Designing an antibody against RNA polymerase subunit omega

The target is the omega subunit of DNA-directed RNA polymerase from Verrucomicrobiota. The binder is an antibody Fv, and each chain is numbered sequentially.

Target sequence: MSNAAFVQEALNIVGTPEVLVNVISRRVRQLGQGARPLVEVHPRWTLMEVALREIADHKLTFELIDPKVAQAESDEAAAAAAAA

Starting design: VH: DVHLQESGPGLVKPSQSLSLTCYVTGYSITSDLVLTWIRQFPGNKLEWMGYIDSDGNTKYNPSLKNRISITRDTSKNQFFLKLNSVTAEDTASYYCAAIFVIGPPSMHYWGQGTTLTVSS VL: QIVLTQSPAIMSASPGEKVTLTCSASSTVRSYFLYWYQQKPGSSPKLWIYSRSYRASGVPARFSGSGSGTSYSLTISSLEAEDGASYFCHQANYGLRTFGGGTKLEIK

Folding the sequences together gives this model.
């Protein structure tokens, strides 16, 4: 399945782009800190691709706090990625 | 595994405040957790009361907003519930829970619950 | 806020029977955020079904979840004595989290 297909499937599952970005950002942070991947990982996958596949395979649950907070964190993550 | 245990006074008089402590072991509360208080009334109805997240941000049930405070002490790995101006309607079993914002389903942890009675 | 209504409040059934518990929502809940909890007397609620249809670890295969939008169900294909408990639906869709009123399943 292509990355675009995983993004679309994950978006359908989560419902909105701002929540999806927030969920991915949190999971990528966890994976970067040593959390165990919940899917079989291909060597060429980025941590974002791993997180997307975890969402698409229903390996994760979400406890979302507030869409406004999710939007603010999404904006901060985008700014941090641009600066890197 | 994460373990949670509630502790509190058991009995509180009307118009006073209740204070509960959740002792967390097996995991740091500074991790990406949502630390939650939930209560269960006589008759089994469950009510989400509020949470504190890993950054210290809180969110409360609007029905409780003016009476509730959730705080934490990261050095003791504990978080707390304070509910002011209690009435008999606040009699319930109180649970603390630690839930990852995102994680596998096995990472939804609840305490045993503690009963709190509001009575004169 | 989304109100979850579970009916009936109390249900009795015998071992071997198929049982279906229902949960109606006052507005659409995305299935990913629809959960079921099992609670036995004297214990805290346990996550039983997550994201509508996925069993939590250790949950027997006889349990299945289904539904979409405003109508969700938990089905036990062949009831066993150990299944006597209260079952709560729960939604974690945007905004406030809520629980259904629960269905107490009694084994005859």
């Amino acid at each position: 399945m292509s990355n675009a297909a995983f993004v679309q499937e994950a978006l359908n599952i989560v419902g909105t782009p701002e929540v999806l970005v927030n969920v991915i950002s949190r999971r990528v942070r966890q994976l970067g800190q040593g959390a165990r991947p919940l899917v079989e990982v291909h060597p060429r996958w980025t941590l974002m691709e791993v997180a997307l596949r975890e969402i698409a395979d229903h390996k994760l649950t979400f406890e979302l706090i507030d869409p406004k907070v999710a939007q603010a964190e999404s904006d901060e993550a985008a700014a941090a990625a641009a600066a890197a | 595994d994460v373990h949670l245990q509630e502790s509190g006074p058991g009995l509180v008089k009307p118009s006073q405040s209740l204070s509960l402590t959740c002792y967390v072991t097996g995991y740091s509360i500074t991790s990406d957790l949502v630390l939650t208080w939930i209560r269960q009334f006589p008759g089994n109805k469950l009510e989400w009361m509020g949470y504190i997240d890993s950054d210290g941000n809180t969110k409360y049930n609007p029905s409780l907003k003016n009476r509730i405070s959730i705080t934490r002490d990261t050095s003791k790995n504990q978080f707390f519930l304070k509910l002011n101006s209690v009435t008999a309607e606040d009699t319930a079993s109180y649970y603390c829970a630690a839930i990852f914002v995102i994680g596998p389903p096995s990472m939804h942890y609840w305490g045993q619950g503690t009963t709190l009675t509001v009575s004169s | 806020q989304i109100v979850l209504t579970q009916s009936p409040a109390i249900m009795s059934a015998s071992p071997g029977e198929k049982v279906t518990l229902t949960c109606s929502a006052s507005s659409t809940v995305r299935s990913y955020f629809l959960y079921w909890y099992q609670q036995k007397p004297g214990s805290s609620p346990k996550l039983w079904i997550y994201s509508r249809s996925y069993r939590a670890s250790g949950v027997p295969a006889r349990f299945s979840g289904s539904g979409s939008g405003t109508s969700y169900s938990l089905t036990i294909s062949s009831l066993e004595a150990e299944d006597g408990a209260s079952y709560f639906c729960h939604q974690a869709n945007y905004g406030l989290r809520t629980f259904g009123g629960g269905t107490k399943l009694e084994i005859k």

The site combines helical target residues, including I13, V14, V23, R26 and Q30, with a loop running from H58 to K68. All structures and outcomes here are computed, and none has been confirmed by experiment. Each variant is compared with the baseline, the best design so far, which is initially the starting design.

1. What happens with heavy-chain I102Q and light-chain R30Y/Y94D? The variant is predicted to bind worse, and cannot be placed reliably on the target. In the baseline, heavy-chain I102 in CDR-H3 nestles against target V23, R26, L60 and F62, a largely greasy patch that may not suit a polar amide. The light-chain mutations also replace side chains touching target G15, V19 and P67.

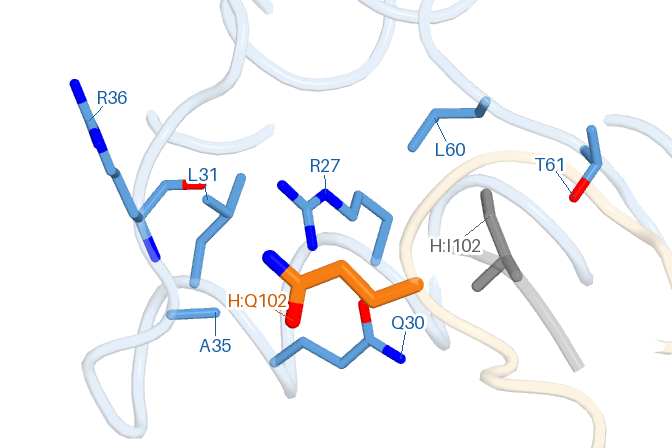
Heavy-chain I102Q, overlaid on the baseline pose near target R27, Q30 and L60, with the old side chain gray, the new one orange and target residues blue. These views use one predicted model apiece and draw its polar contacts as dashes; the discussion ignores those that don't recur across predictions.

2. How does heavy-chain I102L fare with light-chain Y32G/A92Y? It is a poorer predicted binder, with an uncertain pose. Leucine keeps heavy-chain 102 hydrophobic but moves its branch point. On the light chain, glycine removes a ring lying against target I13, H58 and F62, while tyrosine adds bulk near target E63. Any of these could be responsible.

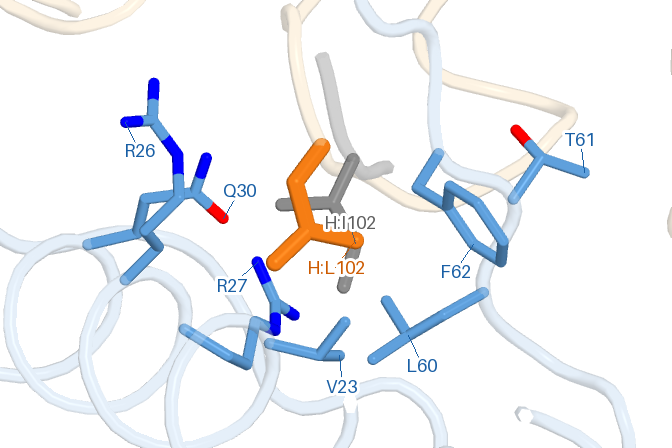
Heavy-chain I102L beside target V23, R26, L60 and F62.

3. What follows from heavy-chain G103Y with light-chain Y94H? Predicted binding is worse, and no dependable pose emerges. The backbone of heavy-chain G103 hydrogen-bonds to target T61, a close approach that may leave little room for a side chain. Histidine also shortens the light-chain residue that reaches the target V14 backbone.

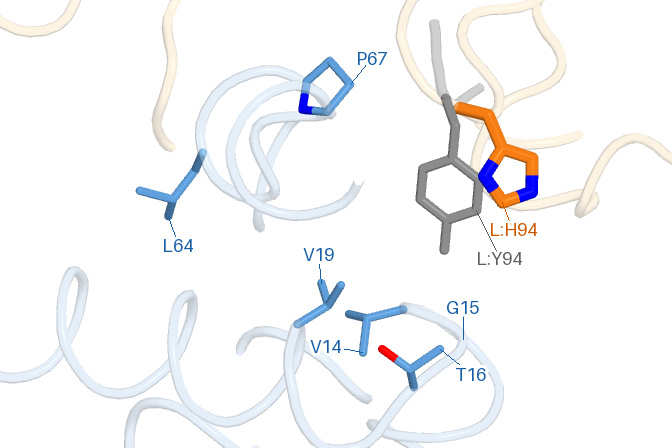
Light-chain Y94H near target V14, V19 and P67.

4. Where does heavy-chain D32Y with light-chain Y32M/Y50K lead? It leads to a poorer predicted binder whose position is unresolved. Heavy-chain D32 gives up the charge behind its salt bridge to target R26. Both light-chain tyrosines lose hydroxyls that bond to the target backbone, Y32 at L60 and the framework residue Y50 at H58.

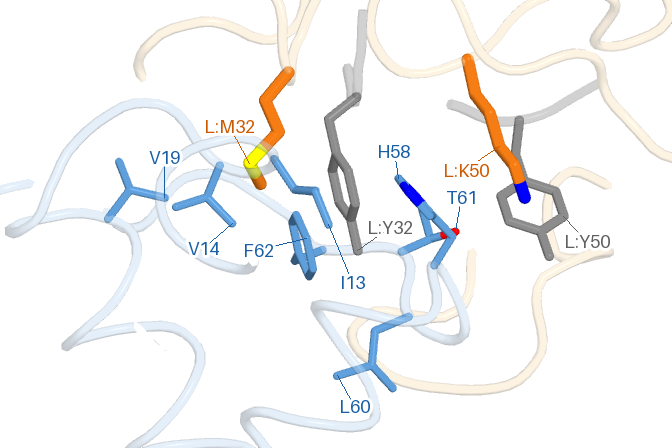
Light-chain Y32M/Y50K near target I13, H58, T61 and F62.

5. What about heavy-chain G103N with light-chain R30K/Y50L? This variant is predicted to bind worse, without a trustworthy pose. Lysine preserves the charge near target G15, but asparagine may crowd the backbone pairing with target T61, and leucine cannot hydrogen-bond to target H58.

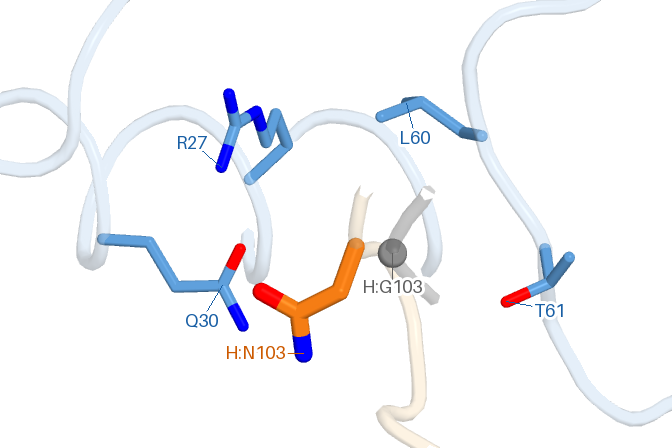
Heavy-chain G103N beside target Q30, L60 and T61.

6. What does light-chain Y32A/F33Y do? The pair is predicted to bind better and becomes the baseline. Within CDR-L1, alanine retains only the contact with target I13, while the new tyrosine stays against target F62 and adds a hydrogen bond to the V14 backbone. That bond plausibly helps offset the lost ring. Light-chain S51 also takes over from Y54 in bonding to target H58.

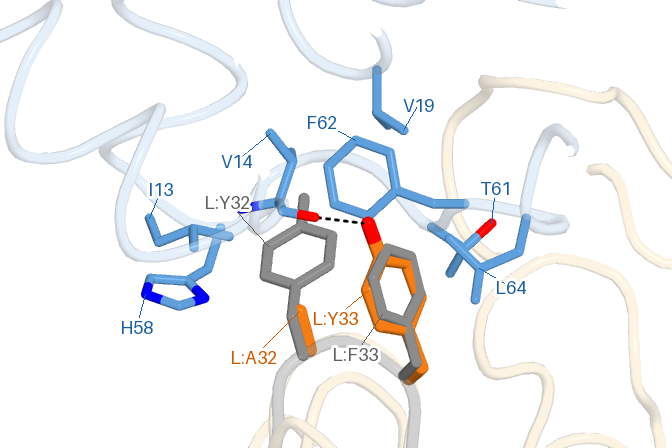
Light-chain Y32A/F33Y near target I13, V14 and F62.

7. How does heavy-chain H108I with light-chain S51A/R97F compare? Predicted binding is about the same, so the baseline stays. Hydrogen bonds to target T61 and H58 disappear, along with the salt bridge from light-chain R97 to target E63. The phenylalanine settles against target L64 and light-chain A92 meets target E63, so new packing may compensate.

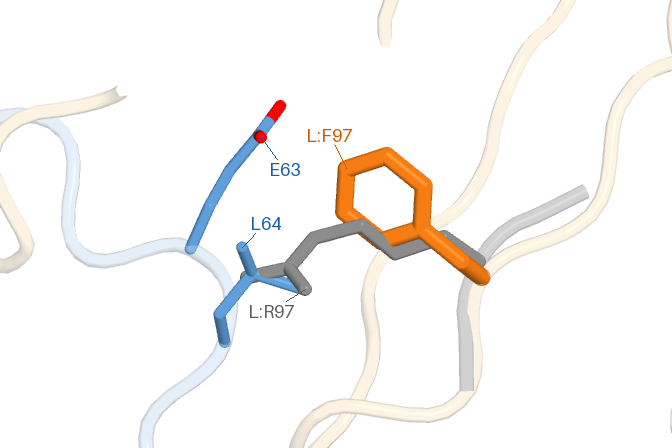
Light-chain R97F beside target E63 and L64.

8. What comes of heavy-chain G103Q with light-chain Y50L/N93W? The result is a poorer predicted binder with no reliable placement. Light-chain N93 has no consistent target contact to lose, though tryptophan adds bulk. The other mutations again disturb residues that bond to the target backbone at T61 and H58.

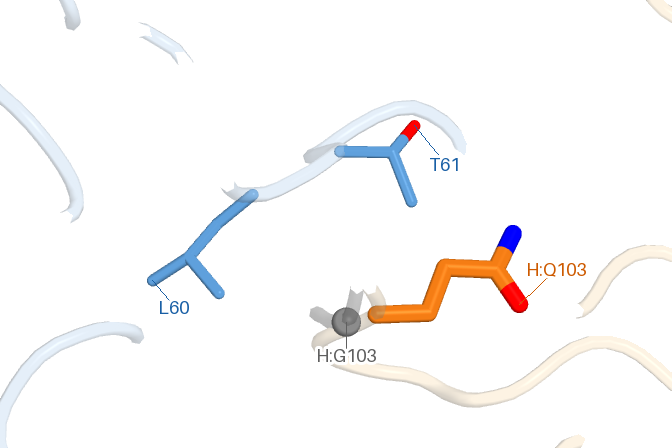
Heavy-chain G103Q beside target L60 and T61.

9. What is the effect of light-chain A32M/Y94T? The variant is predicted to bind about as well as the baseline and is not kept. Methionine reaches target V14 and F62 as well as I13, and threonine trades target P67 for V69 and a hydrogen bond to E73. Light-chain Y33 and S51 lose their hydrogen bonds, perhaps cancelling those gains.

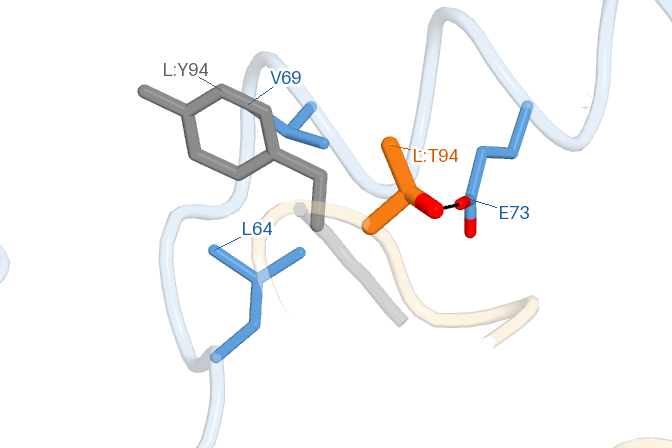
Light-chain Y94T near target L64, V69 and E73, with the old binder overlaid on the new pose.

10. How does heavy-chain D53S/S54D with light-chain Y94P perform? It is a better predicted binder, and all three mutations carry forward. Neither CDR-H2 position had a stable contact, but now the serine touches target I65 and the relocated aspartate forms a salt bridge with target R26. The CDR-L3 proline rests against target L64 instead of P67. Charge pairing and hydrophobic fit may both contribute.

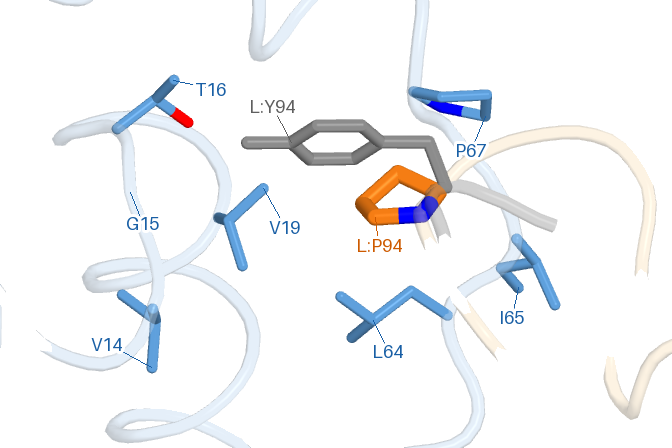
Light-chain Y94P near target V19, L64 and P67.

11. What happens with heavy-chain I99V and light-chain Y50F/R97Q? The variant is predicted to bind far worse. Valine still touches target E63. Phenylalanine keeps the contact with target T61 but lacks the hydroxyl for the H58 backbone. Glutamine hydrogen-bonds to target E63 but loses the salt bridge and the backbone bonds to E63 and L64. These polar losses are the likeliest cause.

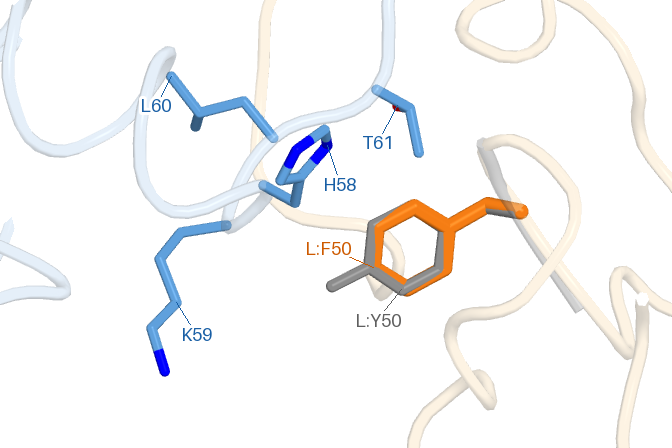
Light-chain Y50F beside target H58 and T61.

12. What about heavy-chain Y51R with light-chain Y50Q/R97T? Predicted binding is far worse, and the pose is undetermined. Arginine puts a charge where heavy-chain Y51 lies against hydrophobic target I65. The light chain again loses the side chains that bond to target H58, E63 and L64.

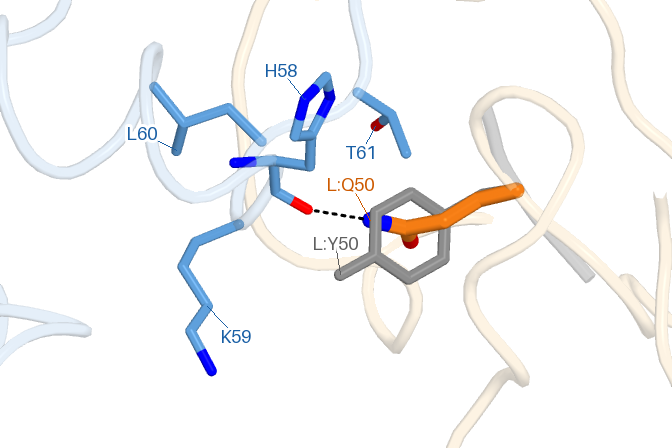
Light-chain Y50Q near target H58, K59 and T61.

13. How does heavy-chain I102L with light-chain Y50L/P94N turn out? It is a much poorer predicted binder, with no settled pose. The mutations reshape the residue facing target V23 and F62, remove the hydroxyl at target H58, and put a polar group by target L64. Their shares cannot be separated.

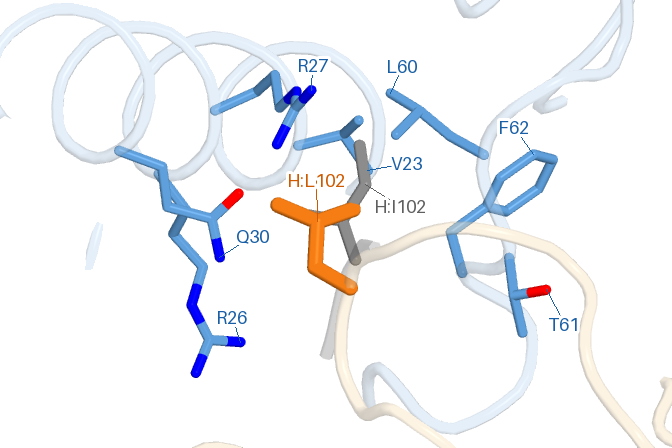
Heavy-chain I102L among target V23, R26, R27 and F62.

14. What does heavy-chain D54S with light-chain R30N/P94Y do? This combination is predicted to bind worse. Serine forfeits the salt bridge to target R26. Asparagine only grazes target I13, whereas the longer arginine bonded to the target N12 backbone and lay along V14 and G15. The restored tyrosine meets target V19 and L64, evidently without making up the difference.

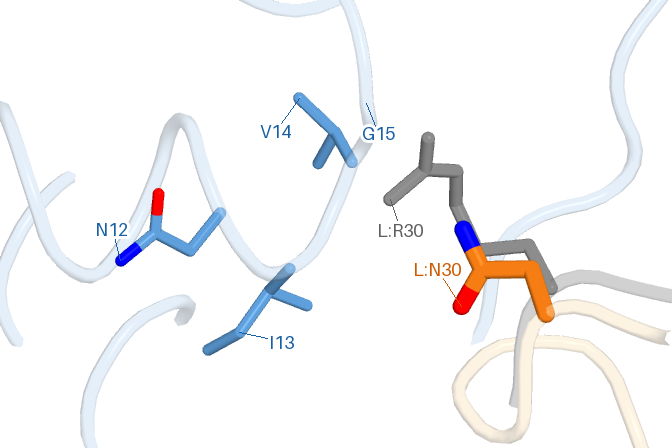
Light-chain R30N beside target N12, I13, V14 and G15.

15. Where does light-chain Y50L/Y54H/P94M lead? The variant is predicted to bind far worse. Histidine preserves the contact with target H58, but leucine loses the bond to its backbone. Methionine leaves target L64 and scarcely reaches A70, and light-chain R97 loses its bond to the target L64 backbone. The hold on the target loop seems to loosen at two places.

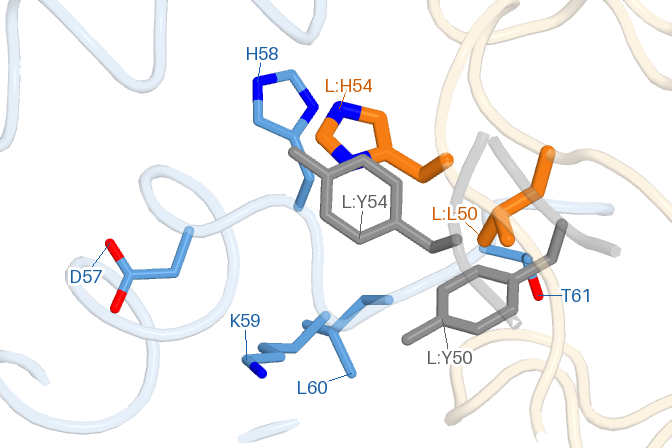
Light-chain Y50L/Y54H near target H58, K59 and T61.

16. What follows from heavy-chain S31D/P105Y with light-chain P94Y? A much poorer predicted binder results. Both heavy-chain positions make little or no contact before or after. The light-chain tyrosine exchanges target L64 for V14, V19 and P67, while heavy-chain contacts with target R27, E63 and I65 are lost elsewhere. The contacts do not readily explain so large a drop.

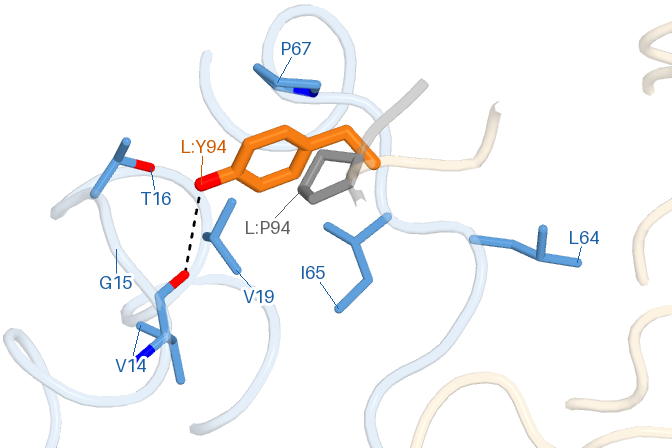
Light-chain P94Y near target V14, V19, L64 and P67.

17. How does heavy-chain S53A/V101I with light-chain A56I compare? It is predicted to bind better and becomes the baseline. The larger heavy-chain I101 keeps its contact with target R26 and its backbone pairing with E63, and now reaches L64 and I65. Alanine offers target I65 a nonpolar neighbor, while light-chain 56 stays out of contact. Heavy-chain Y51 and K59 also gain bonds to target D66. Fuller hydrophobic packing is a plausible explanation.

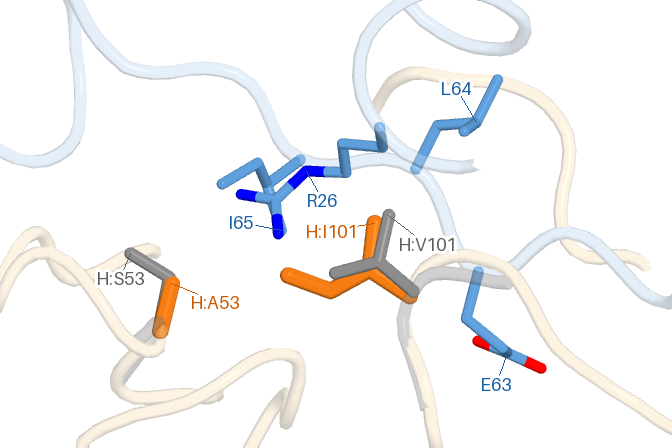
Heavy-chain S53A/V101I near target R26, L64 and I65, with the old binder overlaid on the new pose.

18. What is the effect of heavy-chain I99A/I102V? The pair makes a better predicted binder and is kept. Valine, beta-branched like isoleucine, gives up target L64 but retains V23, R26, F62 and its backbone bond to Q30. Alanine still touches target E63, and its smaller size may make room for heavy-chain H108, which now hydrogen-bonds to that glutamate.

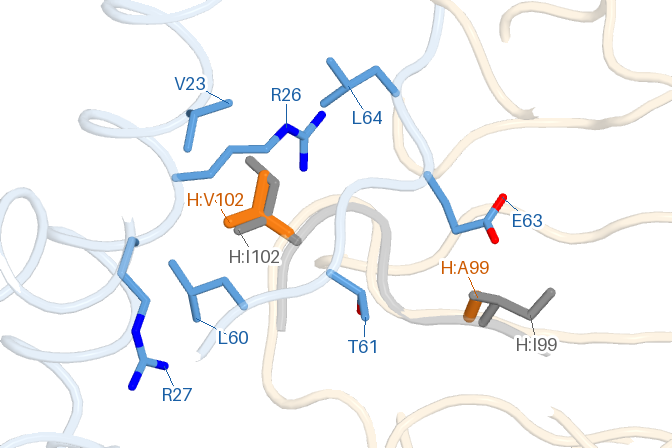
Heavy-chain I99A/I102V near target V23, R26 and E63.

Variant 18 is the best design overall, predicted to bind far better than the start and with a confidently modelled interface. It carries heavy-chain D53A/S54D/I99A/V101I/I102V and light-chain Y32A/F33Y/A56I/Y94P.

Final design: VH: DVHLQESGPGLVKPSQSLSLTCYVTGYSITSDLVLTWIRQFPGNKLEWMGYIADDGNTKYNPSLKNRISITRDTSKNQFFLKLNSVTAEDTASYYCAAAFIVGPPSMHYWGQGTTLTVSS VL: QIVLTQSPAIMSASPGEKVTLTCSASSTVRSAYLYWYQQKPGSSPKLWIYSRSYRISGVPARFSGSGSGTSYSLTISSLEAEDGASYFCHQANPGLRTFGGGTKLEIK

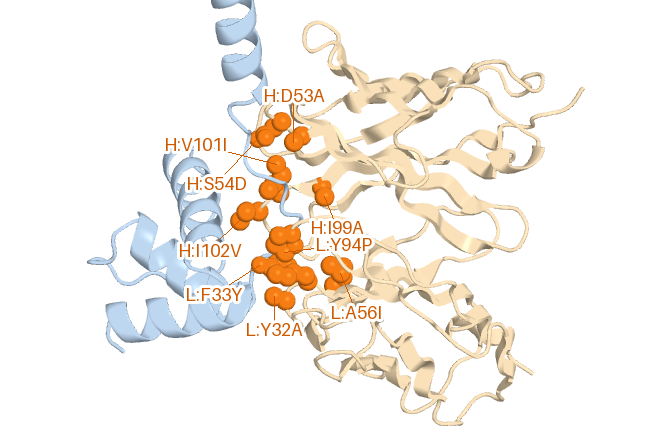
The final complex, with the target pale blue, the binder pale orange and side chains that differ from the start as orange spheres.

What does this target want? Because every variant combines mutations, single-position preferences remain inferences. The predictions favor hydrogen bonds along the target loop backbone, from light-chain Y50 to H58, heavy-chain G103 to T61, light-chain Y35 to F62 and heavy-chain I101 to E63. They favor beta-branched hydrophobic residues at heavy-chain 101 and 102, facing target V23, F62, L64 and I65, with small residues at heavy-chain 53 and 99. On the light chain, they favor a long R30 and an A32 and Y33 pair against target N12 to G15, plus proline at 94.

The favored charges are complementary: heavy-chain D54 and D32 meet target R26 and R29, heavy-chain K59 meets target D66, and light-chain R97 meets target E63, although phenylalanine is tolerated at 97 in one combination. The predictions argue against replacing light-chain Y50 or heavy-chain G103, against leucine or glutamine at heavy-chain 102, and against neutral polar residues at light-chain 97.